# Fitting a nanobody to a Streptomyces NTF2 family protein

How can a binder cover greasy side chains without stranding the polar groups among them? This site on a Streptomyces nuclear transport factor 2 (NTF2) family protein mixes aromatic and aliphatic residues with charged loops and backbone groups that need hydrogen bonds. All structures and effects on binding here are computational judgements, not measurements.

The target, possibly one domain of the protein: MKPTHEDTVEIARVLALWGHIMDDRELGRLGEVLTEDAEWDGSVFGFEPVVGLESIASVLGADGHASAHHTTNIVVSEGPGDEARVRSKALGVVDGGTVVSVAYADDLRRTADGWRISKRVIQVK

The starting nanobody: QVQLVESGGGLVQAGGSLRLSCAASGFISDPKAVAWYRQAPGKEREWVAAIIIVLGLKKYADSVKGRFTISRDNAKNTVYLQMNSLKPEDTAVYYCYVMGDRQYWGQGTQVTVSA

A model of the two together, with the target as the first chain:
Amino acid sequence: MKPTHEDTVEIARVLALWGHIMDDRELGRLGEVLTEDAEWDGSVFGFEPVVGLESIASVLGADGHASAHHTTNIVVSEGPGDEARVRSKALGVVDGGTVVSVAYADDLRRTADGWRISKRVIQVK
Amino acid sequence: QVQLVESGGGLVQAGGSLRLSCAASGFISDPKAVAWYRQAPGKEREWVAAIIIVLGLKKYADSVKGRFTISRDNAKNTVYLQMNSLKPEDTAVYYCYVMGDRQYWGQGTQVTVSA
């Protein structure tokens, strides 16, 4: 699917909403940014792939610490079927002023309720 | 260049506690994650606990959940492992690990838990 300019704006909003959900610990809202069957792949940090909204919420809700999530460097490109491919960076600012980063390789699916992440792969540069 | 130095290991009786520390000898850029690993005699090195700093997550191996707590002092850039309710099977060399601009490993600190 080749995303329009409007699609690109909506996709950027979904990726930004992820950051707000995480910062505010509103993990019950993950269905607004993820598909029900979404895959979260943190294997770069030693996680097994996690599938499904409830399982992802459990992993992301485990004993964490607050940080300020900023989604940047968003590039949206054509994907197969009803999906788009999205590359982005996440910047975290933690106590003491330390800046940390990862990259995301995402698949987003256009659903009846809007764009949702169907797969998120965490990468280190 | 930058080295990780573990401290706080030693001999302790079962049921006791130890606190391990890991300090970097210099600045580590973009420290995405910090972790503790351990290696018991005759066994493979295994992951114990991690802070995925960039994601704001902590994770623990099932064998240590509820007994061990990983923490980080952001101002001092120091990582801790609080080990409570220690068991003989926790006996191992414990290694600090940082995933930053590159991967950093400490030289290890011995923890011995006697019955």

Numbering is sequential along each chain and follows no antibody scheme. Each step alters the incumbent, the best design so far, and is compared with it.

## V54E and M99Y

Binder V54, in CDR2, packs against target F45, V100, S101 and V102, while M99, in CDR3, touches F45. Do V54E and M99Y improve or worsen binding?

Neither: the pair is predicted to be neutral and is not kept. E54 hydrogen-bonds to target Y104 and, through its backbone, to A66 and H69. Y99 adds target V124. These gains may offset lost hydrogen bonds to target S101 and G46.

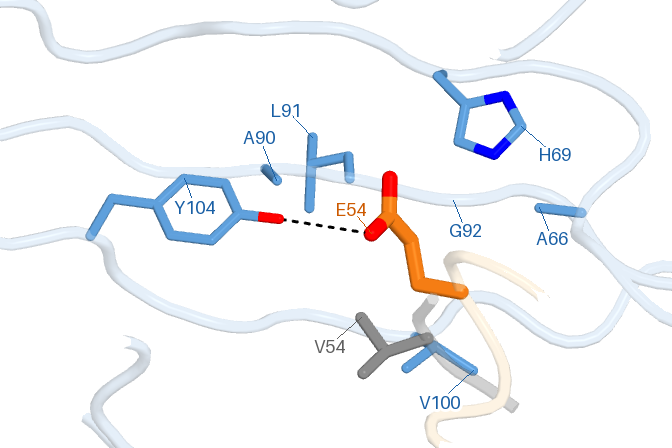
V54E near target A66, H69 and Y104, with the old side chain gray, the new one orange and target residues blue. Dashes in these pictures mark polar contacts in a single prediction; some don't hold up in repeat predictions, and the text doesn't count them.

## D30N

Binder D30, in CDR1, touches target V100 and hydrogen-bonds to the backbone and side chain of S101. Would D30N mature affinity?

No, predicted affinity erodes. N30 keeps only the backbone bond, and binder K32 loses its bonds to S101. The carboxylate may help organize this polar patch.

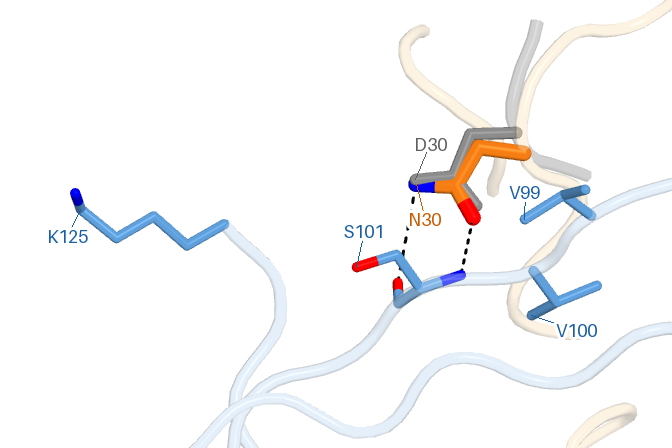
D30N beside target V100 and S101.

## I52P

Binder I52, in CDR2, rests on target F45 and F47. Does I52P favor or disfavor binding?

It disfavors binding in the model. P52 touches both rings, but binder K32 leaves F45 and the bonds to target S101's side chain disappear. Proline's short, constrained ring may support the neighboring loop poorly.

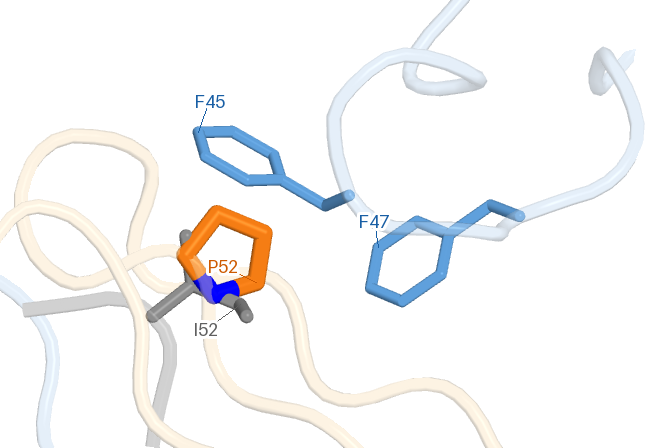
I52P with target F45 and F47.

## K59Y

Binder K59, in CDR2, lies against target F47 and hydrogen-bonds to the G46 backbone. Is K59Y likely to reinforce the interaction?

No, it likely undermines it. The pose shifts, and Y59 keeps the F47 contact but makes no hydrogen bond. A flexible polar side chain may reach this loop's backbone more easily.

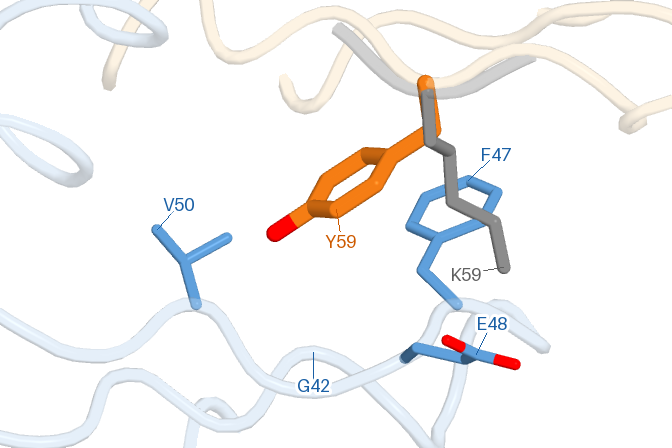
K59Y near target F47 and E48, with the old binder laid onto the new pose.

## L55K

Binder L55, in CDR2, nestles among target W40, F45 and I122. Will the target be bound less tightly after L55K?

Yes, far less tightly, according to the prediction. The model finds no reliable placement for the binder, plausibly because burying a charge among hydrophobic residues is costly.

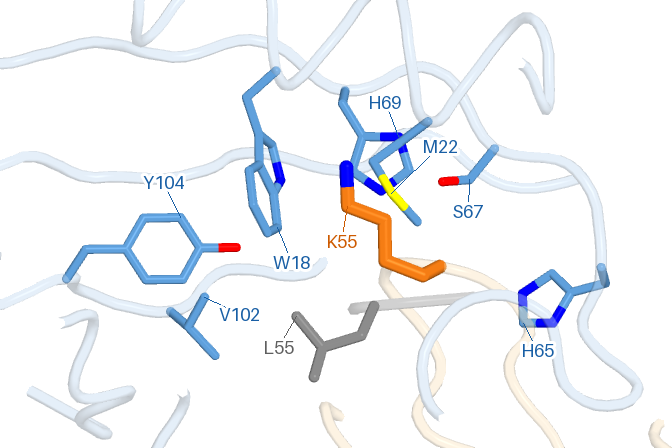
L55K laid onto the earlier design's pose, near target W18, M22 and Y104.

## L55I and K59Q

Binder L55 again starts among target W40, F45 and I122, and K59 beside G46 and F47. Do L55I and K59Q improve or worsen binding?

They improve predicted binding, and this design becomes the incumbent. In a shifted pose, I55 packs against target M22, W40 and L60, and its backbone bonds to R25. Q59 touches target F47 and E48 and bonds to the E48 backbone. A hydrophobe and a flexible amide seem to suit their respective surroundings, though the credit cannot be divided.

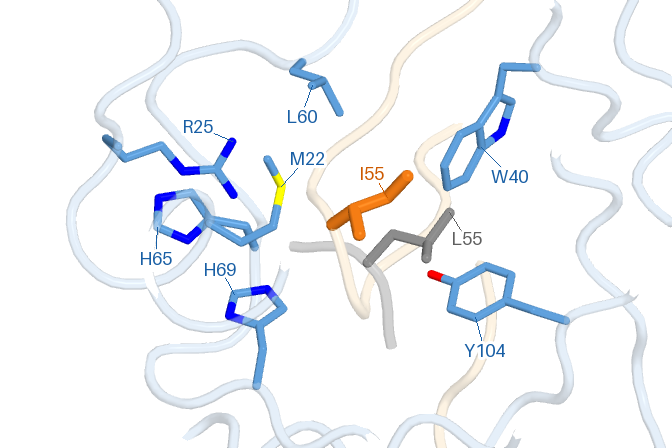
L55I among target M22, R25, W40 and L60.

## D30F and A50S

Binder D30 still touches target V100 and bonds to the S101 backbone. Binder A50, in CDR2, rests on target F47. Would D30F with A50S mature affinity?

No, predicted affinity falls sharply, and no dependable pose emerges. Phenylalanine cannot supply aspartate's hydrogen bond, and serine brings a hydroxyl to a nonpolar contact. Either could be responsible.

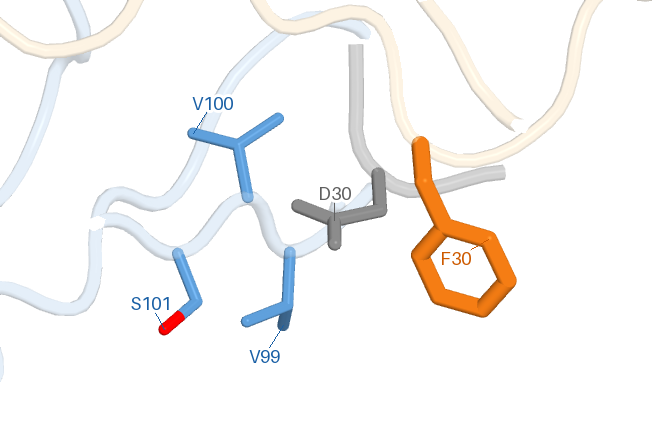
D30F near target V99, V100 and S101.

## I51S and G56L

In CDR2, binder I51 grazes target F47 and G64, and G56 skims the stretch from V59 to H65. Do I51S and G56L favor or disfavor binding?

They are predicted to disfavor it. S51 only brushes F47, while L56 touches target H65 and forms a backbone bond with G61. Binder F27, K32 and W47 lose packing, so either substitution may have disturbed how the loops sit.

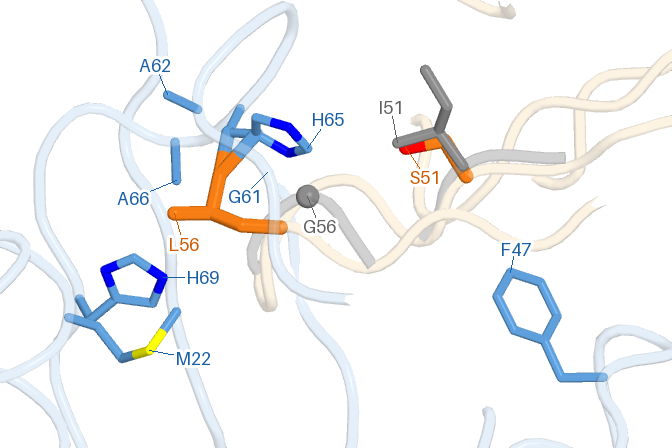
G56L and I51S with target F47, G61 and H65.

## F27H and P31E

Binder F27 and P31, both in CDR1, lean on target T98. Are F27H and P31E likely to reinforce the interaction?

No, they likely undermine it. H27 has no lasting contact, E31 only grazes target V100, and binder R72 loses its salt bridge to target D95. These more polar residues probably cover T98 poorly, though their separate effects are unknown.

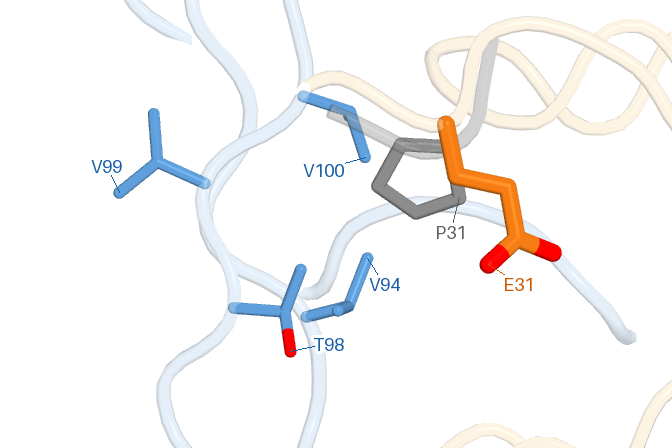
P31E near target T98 and V100.

## L57F and M99L

Binder L57, in CDR2, packs against target W40, F47, V59 and L60, and binder M99 against F45. Will the target be bound less tightly after L57F and M99L?

No, about equally tightly in the model, so the incumbent stays. F57 trades target L60 for V50, and L99 keeps F45. These hydrophobic replacements seem to do much the same job as the originals.

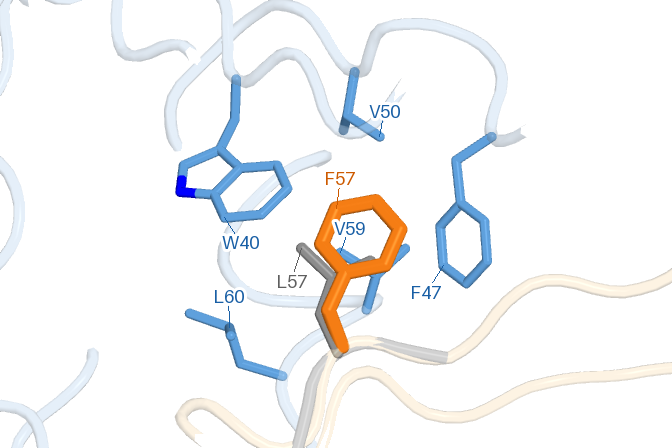
L57F among target W40, F47, V50, V59 and L60.

## I51L

Binder I51 has only glancing contact with target F47 and G64. Does I51L improve or worsen binding?

It worsens predicted binding. L51 grazes the same residues, so its own contacts do not explain the result. Binder I52 loses target I122, which hints that branching at position 51 helps set up its neighbor.

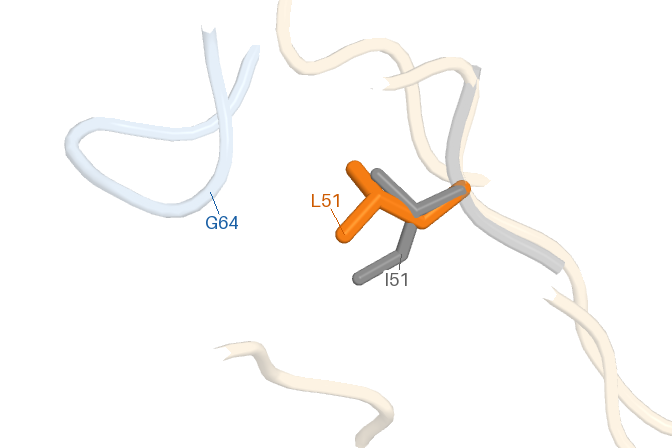
I51L beside target G64.

## P31K

Binder P31 sits against target T98. Would P31K mature affinity?

No, computed affinity erodes. K31 forms a salt bridge with target D95 but gives up T98. The charge pair may be worth less than proline's packing and rigidity, which glutamate also removed.

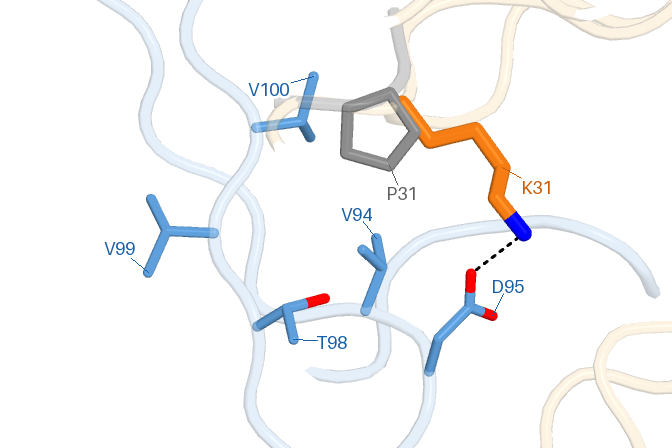
P31K near target D95 and T98.

## A33F and G56R

Binder A33, in CDR1, touches target F45, and G56 skirts the loop around G64. Do A33F and G56R favor or disfavor binding?

The model says they disfavor it. F33 reaches target F45 and F47, and R56 lies against H65. However, binder K32 loses F45 and V100, and F27 loses T98. Added bulk at either position may displace existing contacts.

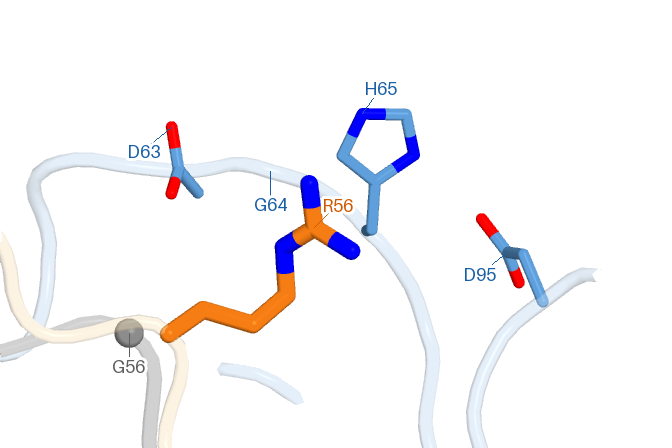
G56R beside target D63, G64 and H65.

## D30F and G56T

Binder D30 bonds to the target S101 backbone and touches V100, while G56 lightly meets the loop around G64. Are D30F and G56T likely to reinforce the interaction?

No, they likely undermine it severely. F30 covers target V94, T98 and V100 but lacks the S101 bond. T56 hydrogen-bonds to target G61, G64 and H65, while binder F27 and P31 leave T98. Both designs containing D30F fare very badly, which casts suspicion on it without isolating it.

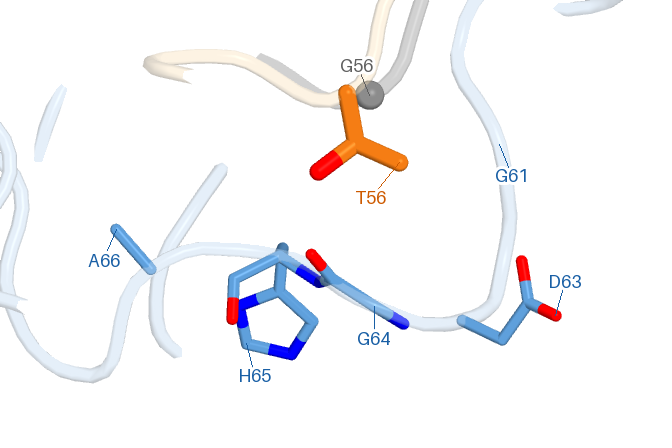
G56T with target G61, G64 and H65.

## A50V and G56N

Binder A50 packs against target F47, and G56 passes close to G61 and D63. Will the target be bound less tightly after A50V and G56N?

Yes, less tightly, as modelled. V50 only brushes target F45 and F47. N56 bonds to target G61 and D63, but binder I52 loses I122 and F27 loses T98. Glycine's small size or flexibility may matter, although every replacement at 56 comes with a second substitution.

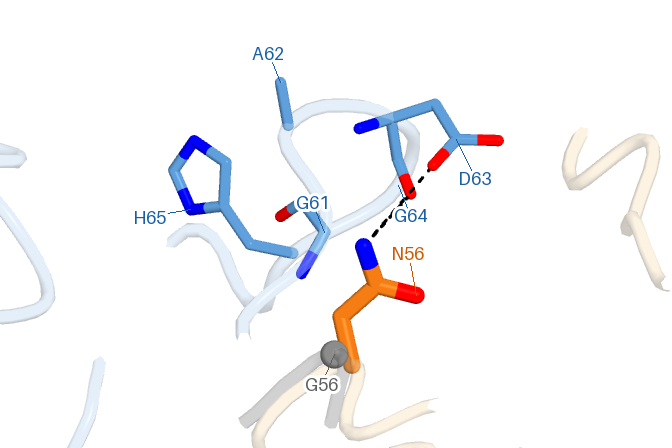
G56N near target G61, D63 and G64.

## I53A and M99W

Binder I53, in CDR2, makes a backbone hydrogen bond with target A66, and M99 touches F45. Do I53A and M99W improve or worsen binding?

Neither: predicted binding is about level, and the pair is not kept. A53 preserves the bond, which needs no particular side chain. W99 adds target V44 and V124 with no net benefit to the pair.

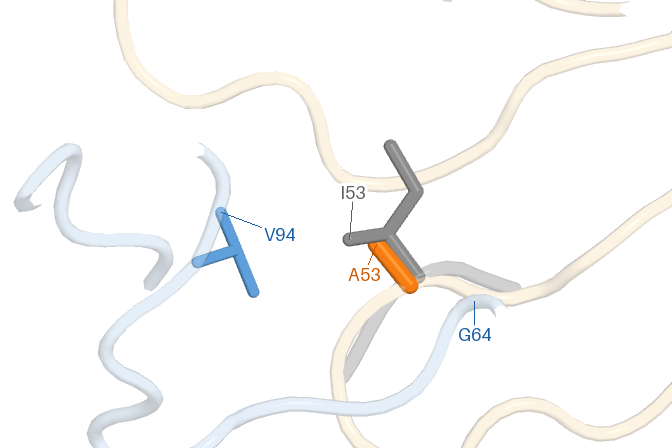
I53A near target G64 and V94.

## F27Y

Binder F27 rests on target T98. Would F27Y mature affinity?

No, predicted affinity stays flat, and the incumbent stands. Y27 keeps the contact, suggesting that the ring does the work and the hydroxyl adds little. Binder R72 loses its salt bridge to target D95 at no evident cost.

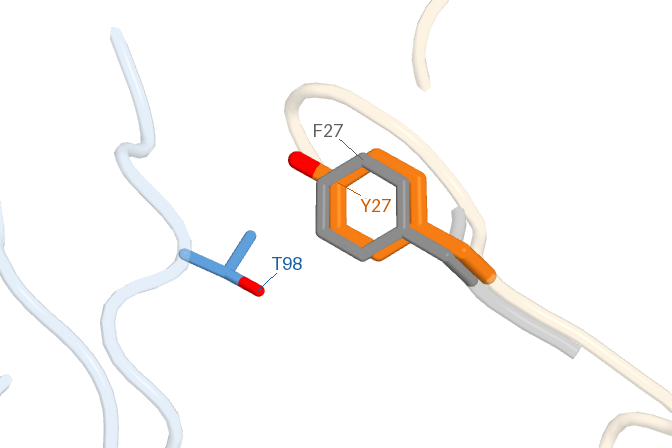
F27Y against target T98.

## I52F

Binder I52 packs against target F45, F47 and I122. Does I52F favor or disfavor binding?

It favors binding in the model and is kept. F52 retains those partners and adds target W40 and V102, while binder I55 gains W18. The larger ring probably fills hydrophobic space that isoleucine and proline leave open.

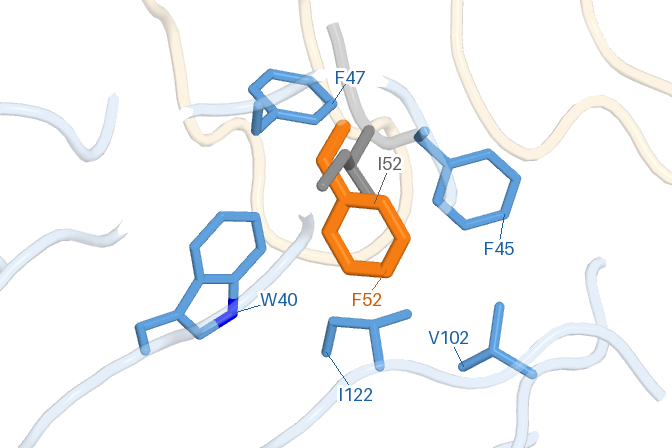
I52F among target W40, F45, F47, V102 and I122.

## The resulting design

The best design carries I52F, L55I and K59Q. It has a confidently modelled interface and is predicted to bind far better than the starting nanobody.

Its sequence: QVQLVESGGGLVQAGGSLRLSCAASGFISDPKAVAWYRQAPGKEREWVAAIFIVIGLKQYADSVKGRFTISRDNAKNTVYLQMNSLKPEDTAVYYCYVMGDRQYWGQGTQVTVSA

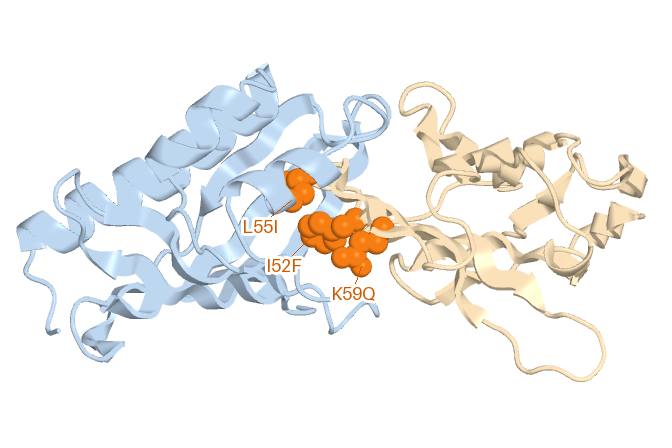
The whole final complex, with the target pale blue, the binder pale orange and side chains that differ from the start as orange spheres.

## What does this target want?

The predictions favor a hydrophobic core supplied by CDR2. Binder position 52 suits an aromatic ring against target W40, F45, F47, V102 and I122. Position 55 suits a branched hydrophobe among target W18, M22, W40 and L60, with leucine or phenylalanine nearby at 57.

Around that core, they favor binder D30 bonding to the target S101 backbone, and a flexible polar residue such as Q59 reaching the E48 backbone. Binder P31 and a phenylalanine or tyrosine at 27 cover target T98. Keeping I51 is favored, as are the small A33, A50 and G56, though these last three are tested only in pairs. Binder positions 53, 54 and 99 appear more tolerant, also on paired evidence.

The predictions argue against lysine at binder position 55, proline at 52, tyrosine at 59, a charge at 31 and the loss of aspartate at 30. An extra hydrogen bond or salt bridge seems a poor trade when it displaces existing packing.